Q: What is the target?

A: It is a cupin 2 conserved barrel domain protein from Protofrankia, possibly one domain of a longer chain. The site spans several strands and adjoining loops, with a mix of aromatic and charged side chains.

Q: The binder is a helical minibinder of 78 residues, and these are the sequences.

Target: MHVSVTAGTALPHDVEATLVRQGLRPYRWSAGPGEIFDEHTHAQHKVLFCVNGKIIFRVGGTDWPMRPGDRLDLPANTRHEAIAGPAGATCVEAFLPATGPQPGDVSV

Starting binder: SEEKETTIEGIVHFFDDKYPKYGKLFAEKGISDEEAFNILFEIAKKFVEELEANGVSYKDVDFMDVAKKIKKVADKIL

Modelled complex:
């Protein structure tokens, strides 16, 4: 599995509720203008939705820009960093459990 | 509730990812990872309960807002 950004359609009113119905434990966070997330990894696959603003994820020297409605898939143990756009960003994300929903089971 | 406690645990994990230096700072003071988690959990719980007292459900919490409040407390004790 490789990192990917999938362009989305209009987001549902409650992205979190949609993900909860799919068996995930989502959470949301907001970043201010230009806020930086230093490089790190996660042991689980992460699914992340940009719900407002803009944010760019950098993986292996490649930039993955995200706009509202876009979905990021970060495979387990993928080193990544991010920077929020000039108006900040709001994201909703969840980790996929090893024995639960697979990336293809997740949609909003 | 179990769901609320899971949210608070998630906030602590989010804090650790956003501000990784604090794990090292706890260790430098001889505080075990388990003890550091418990300290951060109680701080996060306090702020989540503060938000609830002001009408914000734990289900609607912005994890970055709470993480920044935790950071301010951690800076004072470390």
């Amino acid at each position: 599995m490789h990192v990917s950004v999938t362009a989305g359609t209009a987001l549902p009113h409650d992205v979190e509720a949609t993900l909860v119905r799919q068996g995930l434990r989502p959470y949301r966070w907001s970043a201010g203008p230009g806020e930086i997330f230093d490089e790190h990894t996660h042991a689980q696959h992460k699914v992340l939705f940009c719900v407002n603003g803009k944010i760019i994820f950098r993986v292996g020297g490649t930039d993955w820009p995200m706009r509202p409605g876009d979905r990021l898939d970060l495979p387990a143990n993928t080193r990544h960093e991010a920077i929020a756009g000039p108006a900040g960003a709001t994201c909703v994300e969840a980790f996929l459990p090893a024995t639960g929903p697979q990336p293809g089971d997740v949609s909003v | 509730s179990e769901e609320k406690e899971t949210t608070i645990e998630g906030i602590v994990h989010f804090f650790d990812d956003k501000y990784p230096k604090y794990g090292k700072l706890f260790a430098e003071k001889g505080i075990s990872d388990e003890e550091a988690f418990n300290i951060l959990f109680e701080i996060a719980k306090k702020f989540v309960e503060e938000l609830e007292a002001n009408g914000v459900s734990y289900k609607d919490v912005d994890f970055m807002d709470v993480a920044k409040k935790i950071k301010k407390v951690a800076d004072k004790i470390l």

How is each trial judged?

A: Its substitutions are made in the incumbent, the best design so far, and compared with it. All structures and binding outcomes here are computational estimates, and none has been measured.

Q: What does F14S do in the binder's first helix?

A: It brings a large predicted loss. F14 lies against the target's Y27 and W29, and with serine the binder has no reliable placement. A small hydroxyl side chain probably cannot replace a ring between two aromatics.

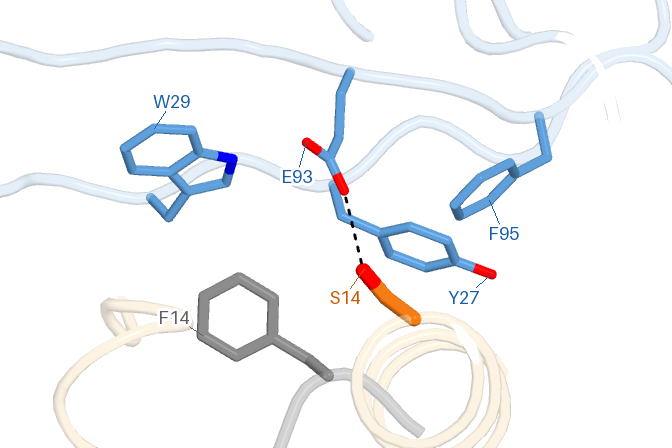
F14S is shown near target Y27, W29, E93 and F95, with the old side chain gray, the new one orange and target residues blue. These views use one predicted model apiece and draw its polar contacts as dashes; the description keeps to bonds found in a majority of the models.

Q: And A44V, in helix 3?

A: It ranks far worse. Binder A44 has no stable contact with the target, so contacts do not explain why the docking becomes uncertain. Valine's branched side chain may disturb the binder's own fold.

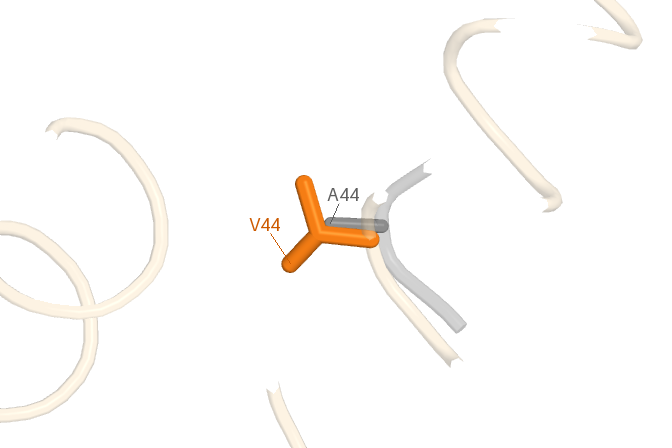
A44V is shown, with no target residue close enough to draw.

Q: How does I11S fare in helix 1?

A: This variant is expected to be a much weaker binder. I11 also makes no lasting target contact, yet serine leaves the complex poorly defined. Isoleucine may supply hydrophobic packing that holds the helix in place.

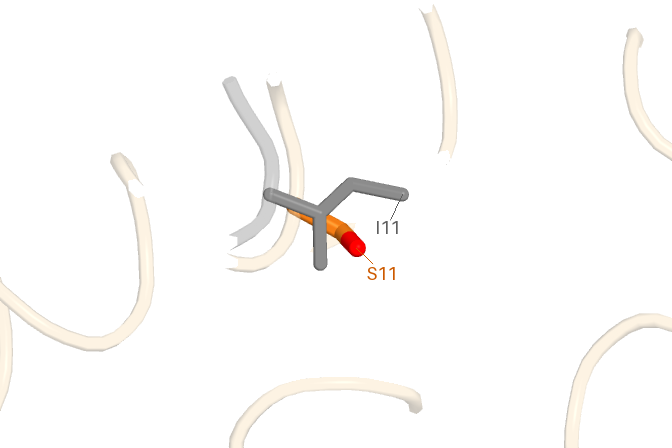
I11S is shown, with no target residue within drawing range.

Q: What about F14L, K18F and V61A together?

A: They rank far worse, with no dependable binding mode. Binder K18 forms a salt bridge with target E35, hydrogen bonds to the I36 backbone and rests against F37. Phenylalanine can make neither polar bond. The ring at 14 also goes, as does loop residue V61, which only grazes target R28, so the blame cannot be divided.

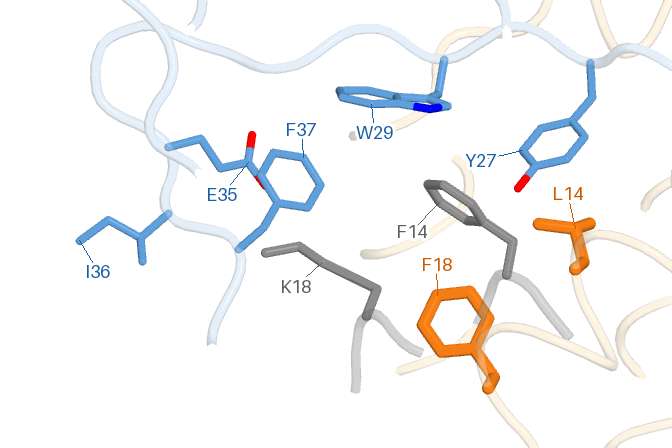
K18F and F14L are overlaid on the earlier pose, near target Y27, W29, E35, I36 and F37.

Q: What comes of D17S, D62M and F63H?

A: The predicted loss is large, and the placement is unresolved. In the incumbent, D17 touches target H40 and H42, hydrogen bonding to the latter. Loop residue D62 sits against W29 and S30 and hydrogen bonds to S30's side chain and backbone. F63, in helix 4, meets Y27 and pairs its backbone with R28. Serine may be too short, methionine lacks the carboxylate and histidine is more polar, but none is isolated here.

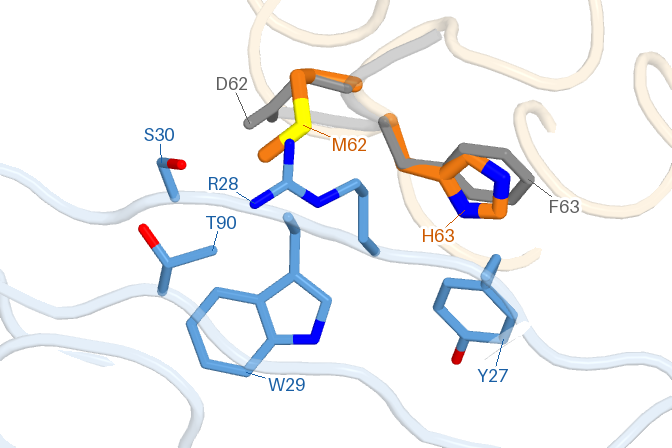
D62M and F63H are overlaid on the earlier pose, near target Y27, R28, W29 and S30.

Q: How about K68N in helix 4?

A: It ranks far worse. Binder K68 forms another salt bridge with target E35, and without it no convincing complex emerges. Asparagine is shorter and neutral, which suggests this arrangement depends on lysine's reach or charge.

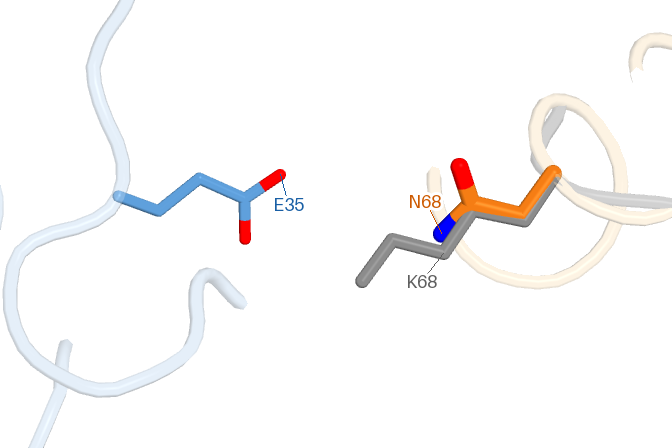
K68N is overlaid on the earlier pose beside target E35.

Q: What happens with F14A?

A: The result is expected to be a far weaker binder, again with uncertain docking. Alanine suits a helix and is nonpolar, so serine's polarity seems an insufficient explanation. Both probably leave too little surface against target Y27 and W29.

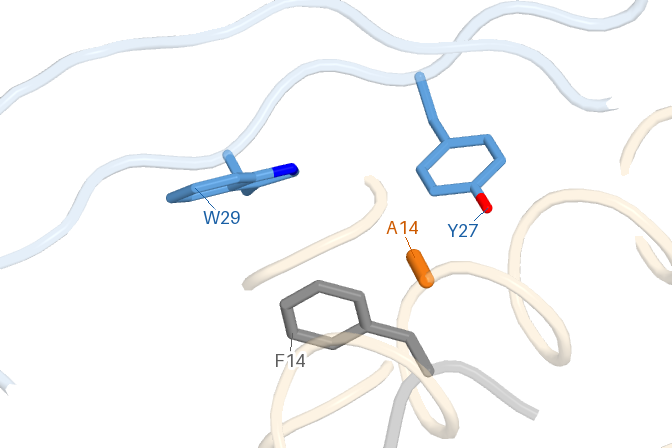
F14A is shown beside target Y27 and W29.

Q: And F14M with D62E and M64D?

A: The combination ranks worse and has no trustworthy pose. Binder M64, in helix 4, nestles against target W29, S30 and F37, where aspartate would put a charge beside aromatic rings. Glutamate at 62 may overreach S30, and position 14 loses its ring. Any of these could contribute.

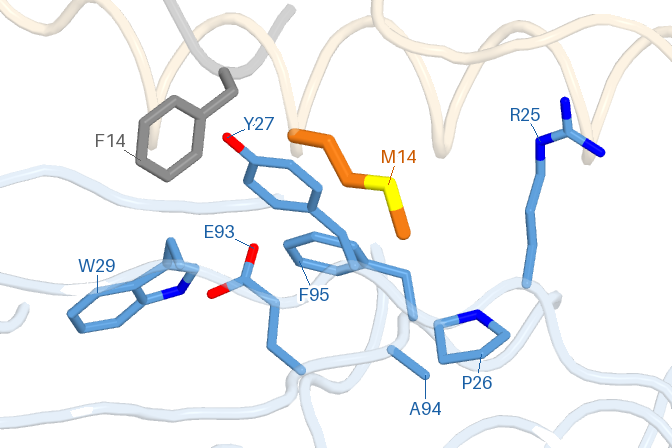
F14M is shown among target residues including Y27, W29, E93 and F95.

Q: What does F14M do alone?

A: It gives a large predicted loss, with the binder's position left in doubt. Methionine retains hydrophobic bulk but is flexible, so target Y27 and W29 appear to prefer a flat, rigid partner.

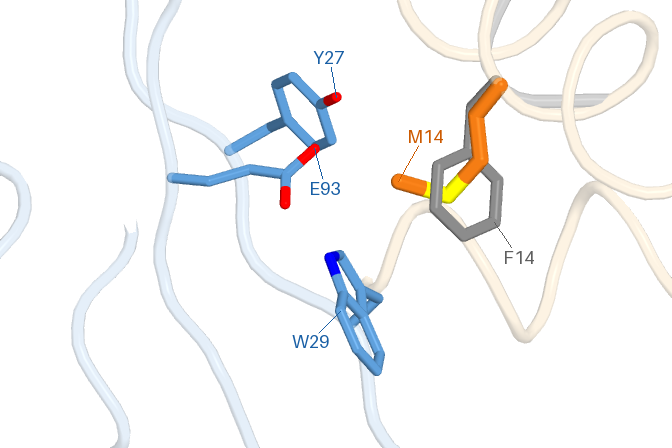
F14M is overlaid on the earlier pose, near target Y27, W29 and E93.

Q: How do D62F, F63W and K68R compare?

A: They rank far worse, and no clear docking survives. Phenylalanine cannot reproduce D62's side-chain hydrogen bonding to target S30, tryptophan may crowd Y27, and arginine offers E35 the same charge in a different shape. Their separate effects are unknown.

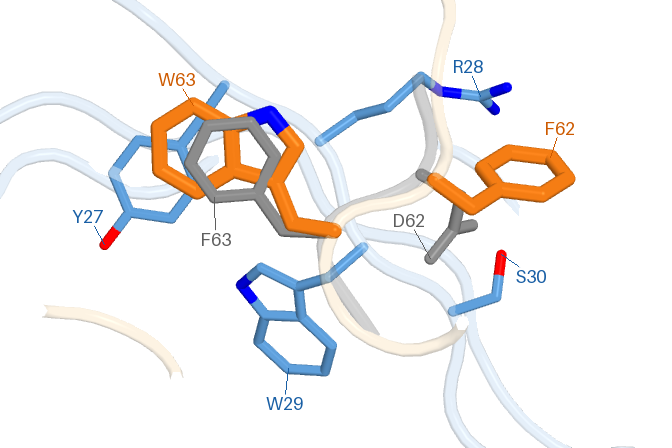
D62F and F63W are overlaid on the earlier pose, near target Y27, R28, W29 and S30.

Q: What about K18A?

A: A large loss is predicted, along with an unreliable pose. Lysine offers its amine to target E35 and the I36 backbone, and its hydrocarbon stem to F37. Alanine likely forfeits both roles.

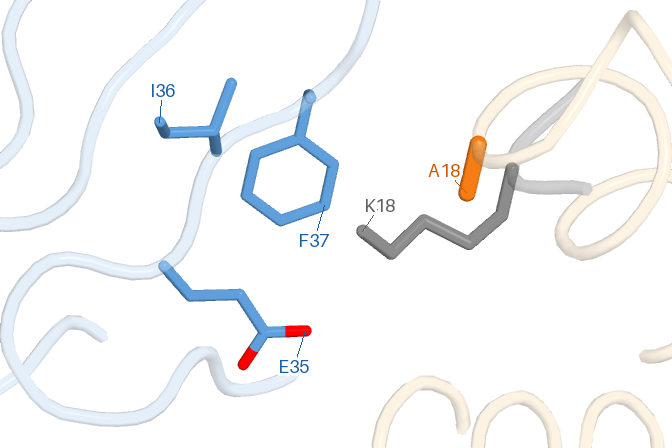
K18A is shown beside target E35, I36 and F37.

Q: And D17E?

A: It ranks better and becomes the incumbent. Aspartate touches both target histidines but hydrogen bonds only to H42. Glutamate bonds to both H40 and H42, still leans on H40 and adds a salt bridge with K46. Its extra methylene plausibly brings the carboxylate within reach of these partners.

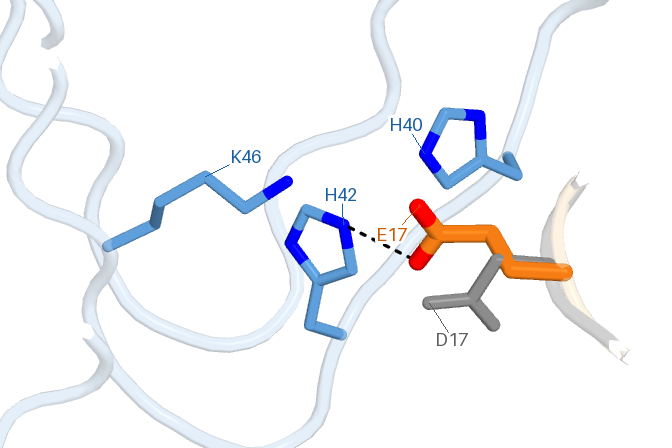
D17E is shown with target H40, H42 and K46.

Q: What follows from F14V, E17K and F63L?

A: That design is expected to be a much weaker binder, and it has no settled placement. Lysine at 17 would face target K46 with a like charge, while both phenylalanines that meet Y27 become smaller aliphatic residues. Repulsion and poorer packing could each matter.

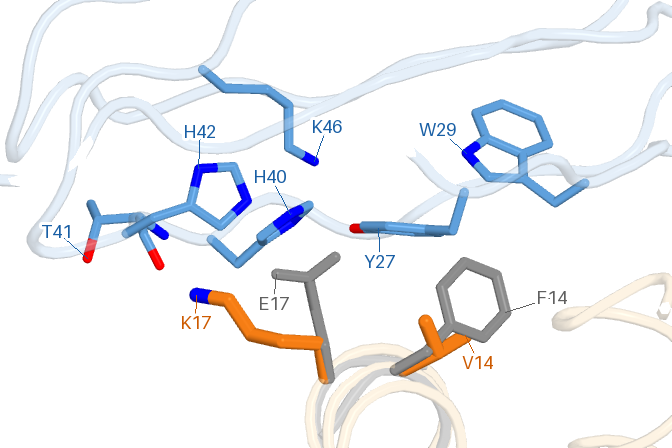
E17K and F14V are overlaid on the earlier pose, near target Y27, W29, H40, H42 and K46.

Q: What about K18L, D62Q and K68F?

A: They rank far worse, leaving the complex ill defined. Both binder lysines that pair with target E35 become hydrophobic, which fits the losses from K18A and K68N. Glutamine also alters the group facing S30, so the lysines may not be the whole cause.

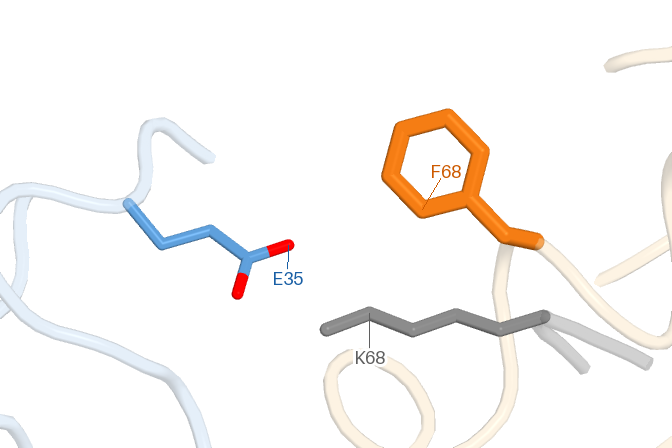
K68F is overlaid on the earlier pose beside target E35.

Q: How do F14Y, E17Q and M64R fare?

A: They give a predicted loss, with a shifted pose. Binder Y14 lies against target W29 and F37 and hydrogen bonds to E35, leaving Y27. Q17 stays against H40 but trades the histidine hydrogen bonds and salt bridge for hydrogen bonds to Y27, K46 and E93. R64 only brushes S30, A31, G32 and E35, where methionine fitted closely.

Elsewhere, binder E2 and E9 gain salt bridges to target R25, and H13 meets Y27, while D62 loses its hold on W29 and S30. The new contacts apparently do not make up for what is lost.

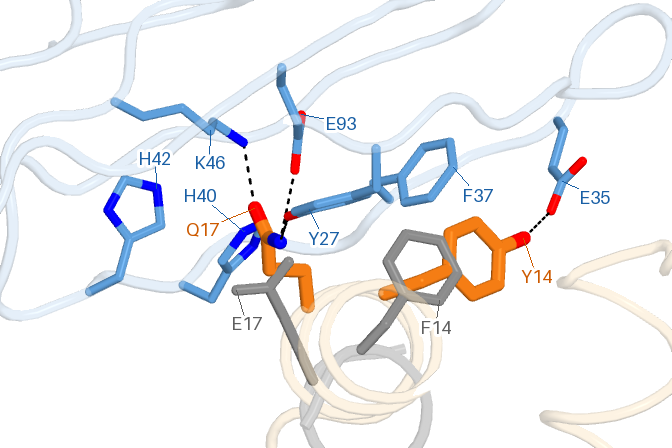
E17Q and F14Y are shown near target Y27, E35, F37, H40, H42, K46 and E93.

Q: And E17D, F41Y and K59R?

A: This set is expected to be a stronger binder and becomes the incumbent. Back as aspartate, binder residue 17 gives up its hydrogen bonds and salt bridge and only skims target H42. M64 also loses contact with W29. Positions 41, in helix 3, and 59, in a loop, have no persistent target contact before or after. The contacts do not explain the gain, and no single substitution can be credited.

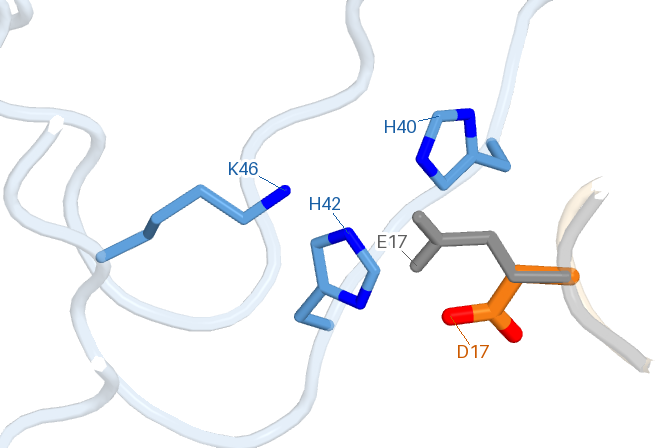
E17D is shown with target H40, H42 and K46.

Q: What does D17N do?

A: It ranks worse. Aspartate only skims target H42, and asparagine lightly touches H40 and H42, so the contacts say little. Losing the negative charge near target K46 is a possible reason.

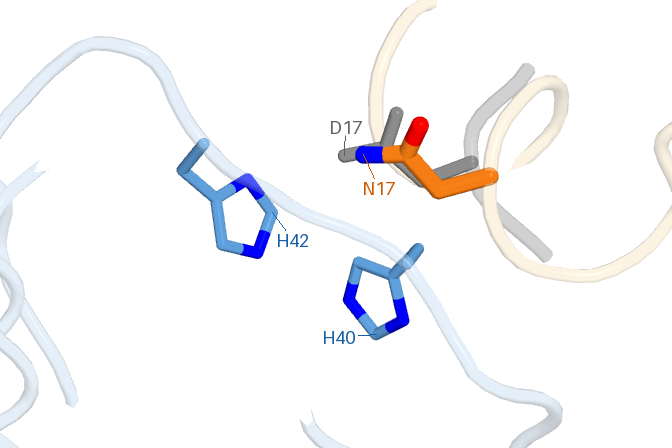
D17N is shown beside target H40 and H42.

Q: How about F63H by itself?

A: It brings a predicted loss. Histidine keeps both the contact with target Y27 and the backbone hydrogen bond with R28. Its smaller, more polar ring may simply suit that surface less well.

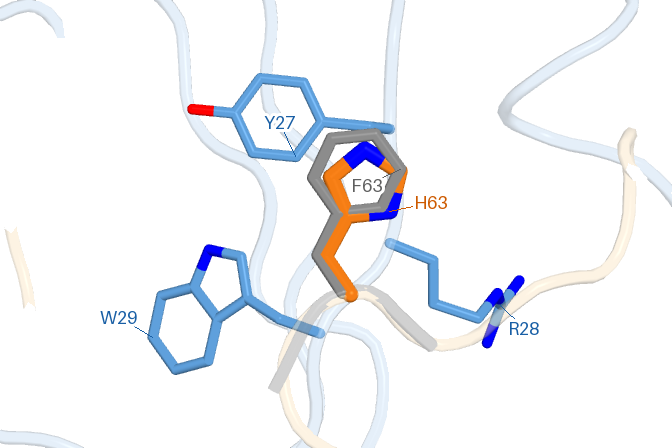
F63H is shown with target Y27, R28 and W29.

Q: And D16N, in helix 1?

A: It ranks better and is carried forward. Neither side chain contacts the target steadily, but the pose shifts. Binder E2 and E9 gain salt bridges with target R25, and H13 settles against Y27. F14 leaves Y27, and D62 loses its contact with W29 and its bond to the S30 backbone.

Removing a charge may help indirectly by changing how helix 1 sits. The same new contacts accompany a loss with F14Y, E17Q and M64R, so they do not guarantee a gain.

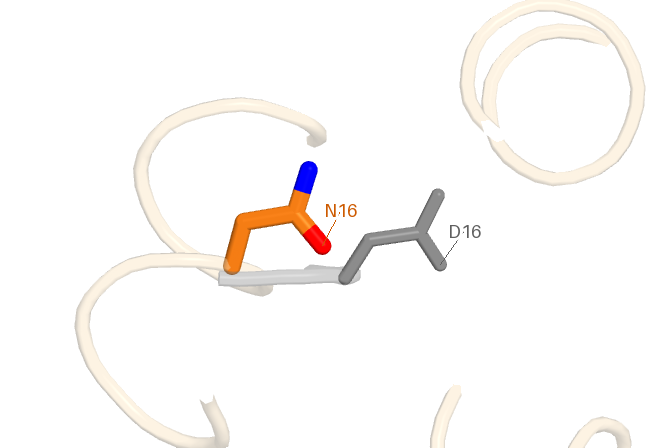
D16N is shown, with no target residue near enough to draw.

Q: Which design is best overall?

A: It is the one carrying D16N, F41Y and K59R, with position 17 back at aspartate. It ranks far better than the start and has a confidently predicted interface, although none of the three changed residues steadily touches the target.

Final binder: SEEKETTIEGIVHFFNDKYPKYGKLFAEKGISDEEAFNILYEIAKKFVEELEANGVSYRDVDFMDVAKKIKKVADKIL

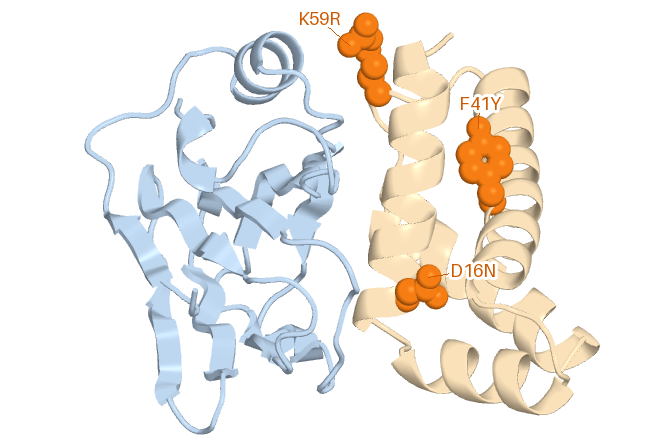
The whole final complex is shown with the target pale blue, the binder pale orange and side chains that differ from the start as orange spheres.

Q: What does this target want from a binder?

A: The predictions favor rings against its aromatic patch. In the final complex, binder F14 meets target W29 and F37, F63 meets Y27 and W29, and H13 meets Y27 and F95. Serine, alanine or methionine at 14 is disfavored, as is histidine at 63.

Around that patch they favor complementary charge. Binder K18 pairs with target E35 and bonds to the I36 backbone. An acid at 17 suits H40 and K46 despite nearby E93, with the preferred length unsettled. Binder E2, T6 and E9 engage R25, while P20 rests against D38 and H40, and M64 against E35.

They also argue against shortening and neutralizing K18 or K68, although only the former contacts the target in the final pose, and against neutralizing D17. Away from the interface, they favor keeping binder I11 and A44 and placing asparagine rather than aspartate at 16.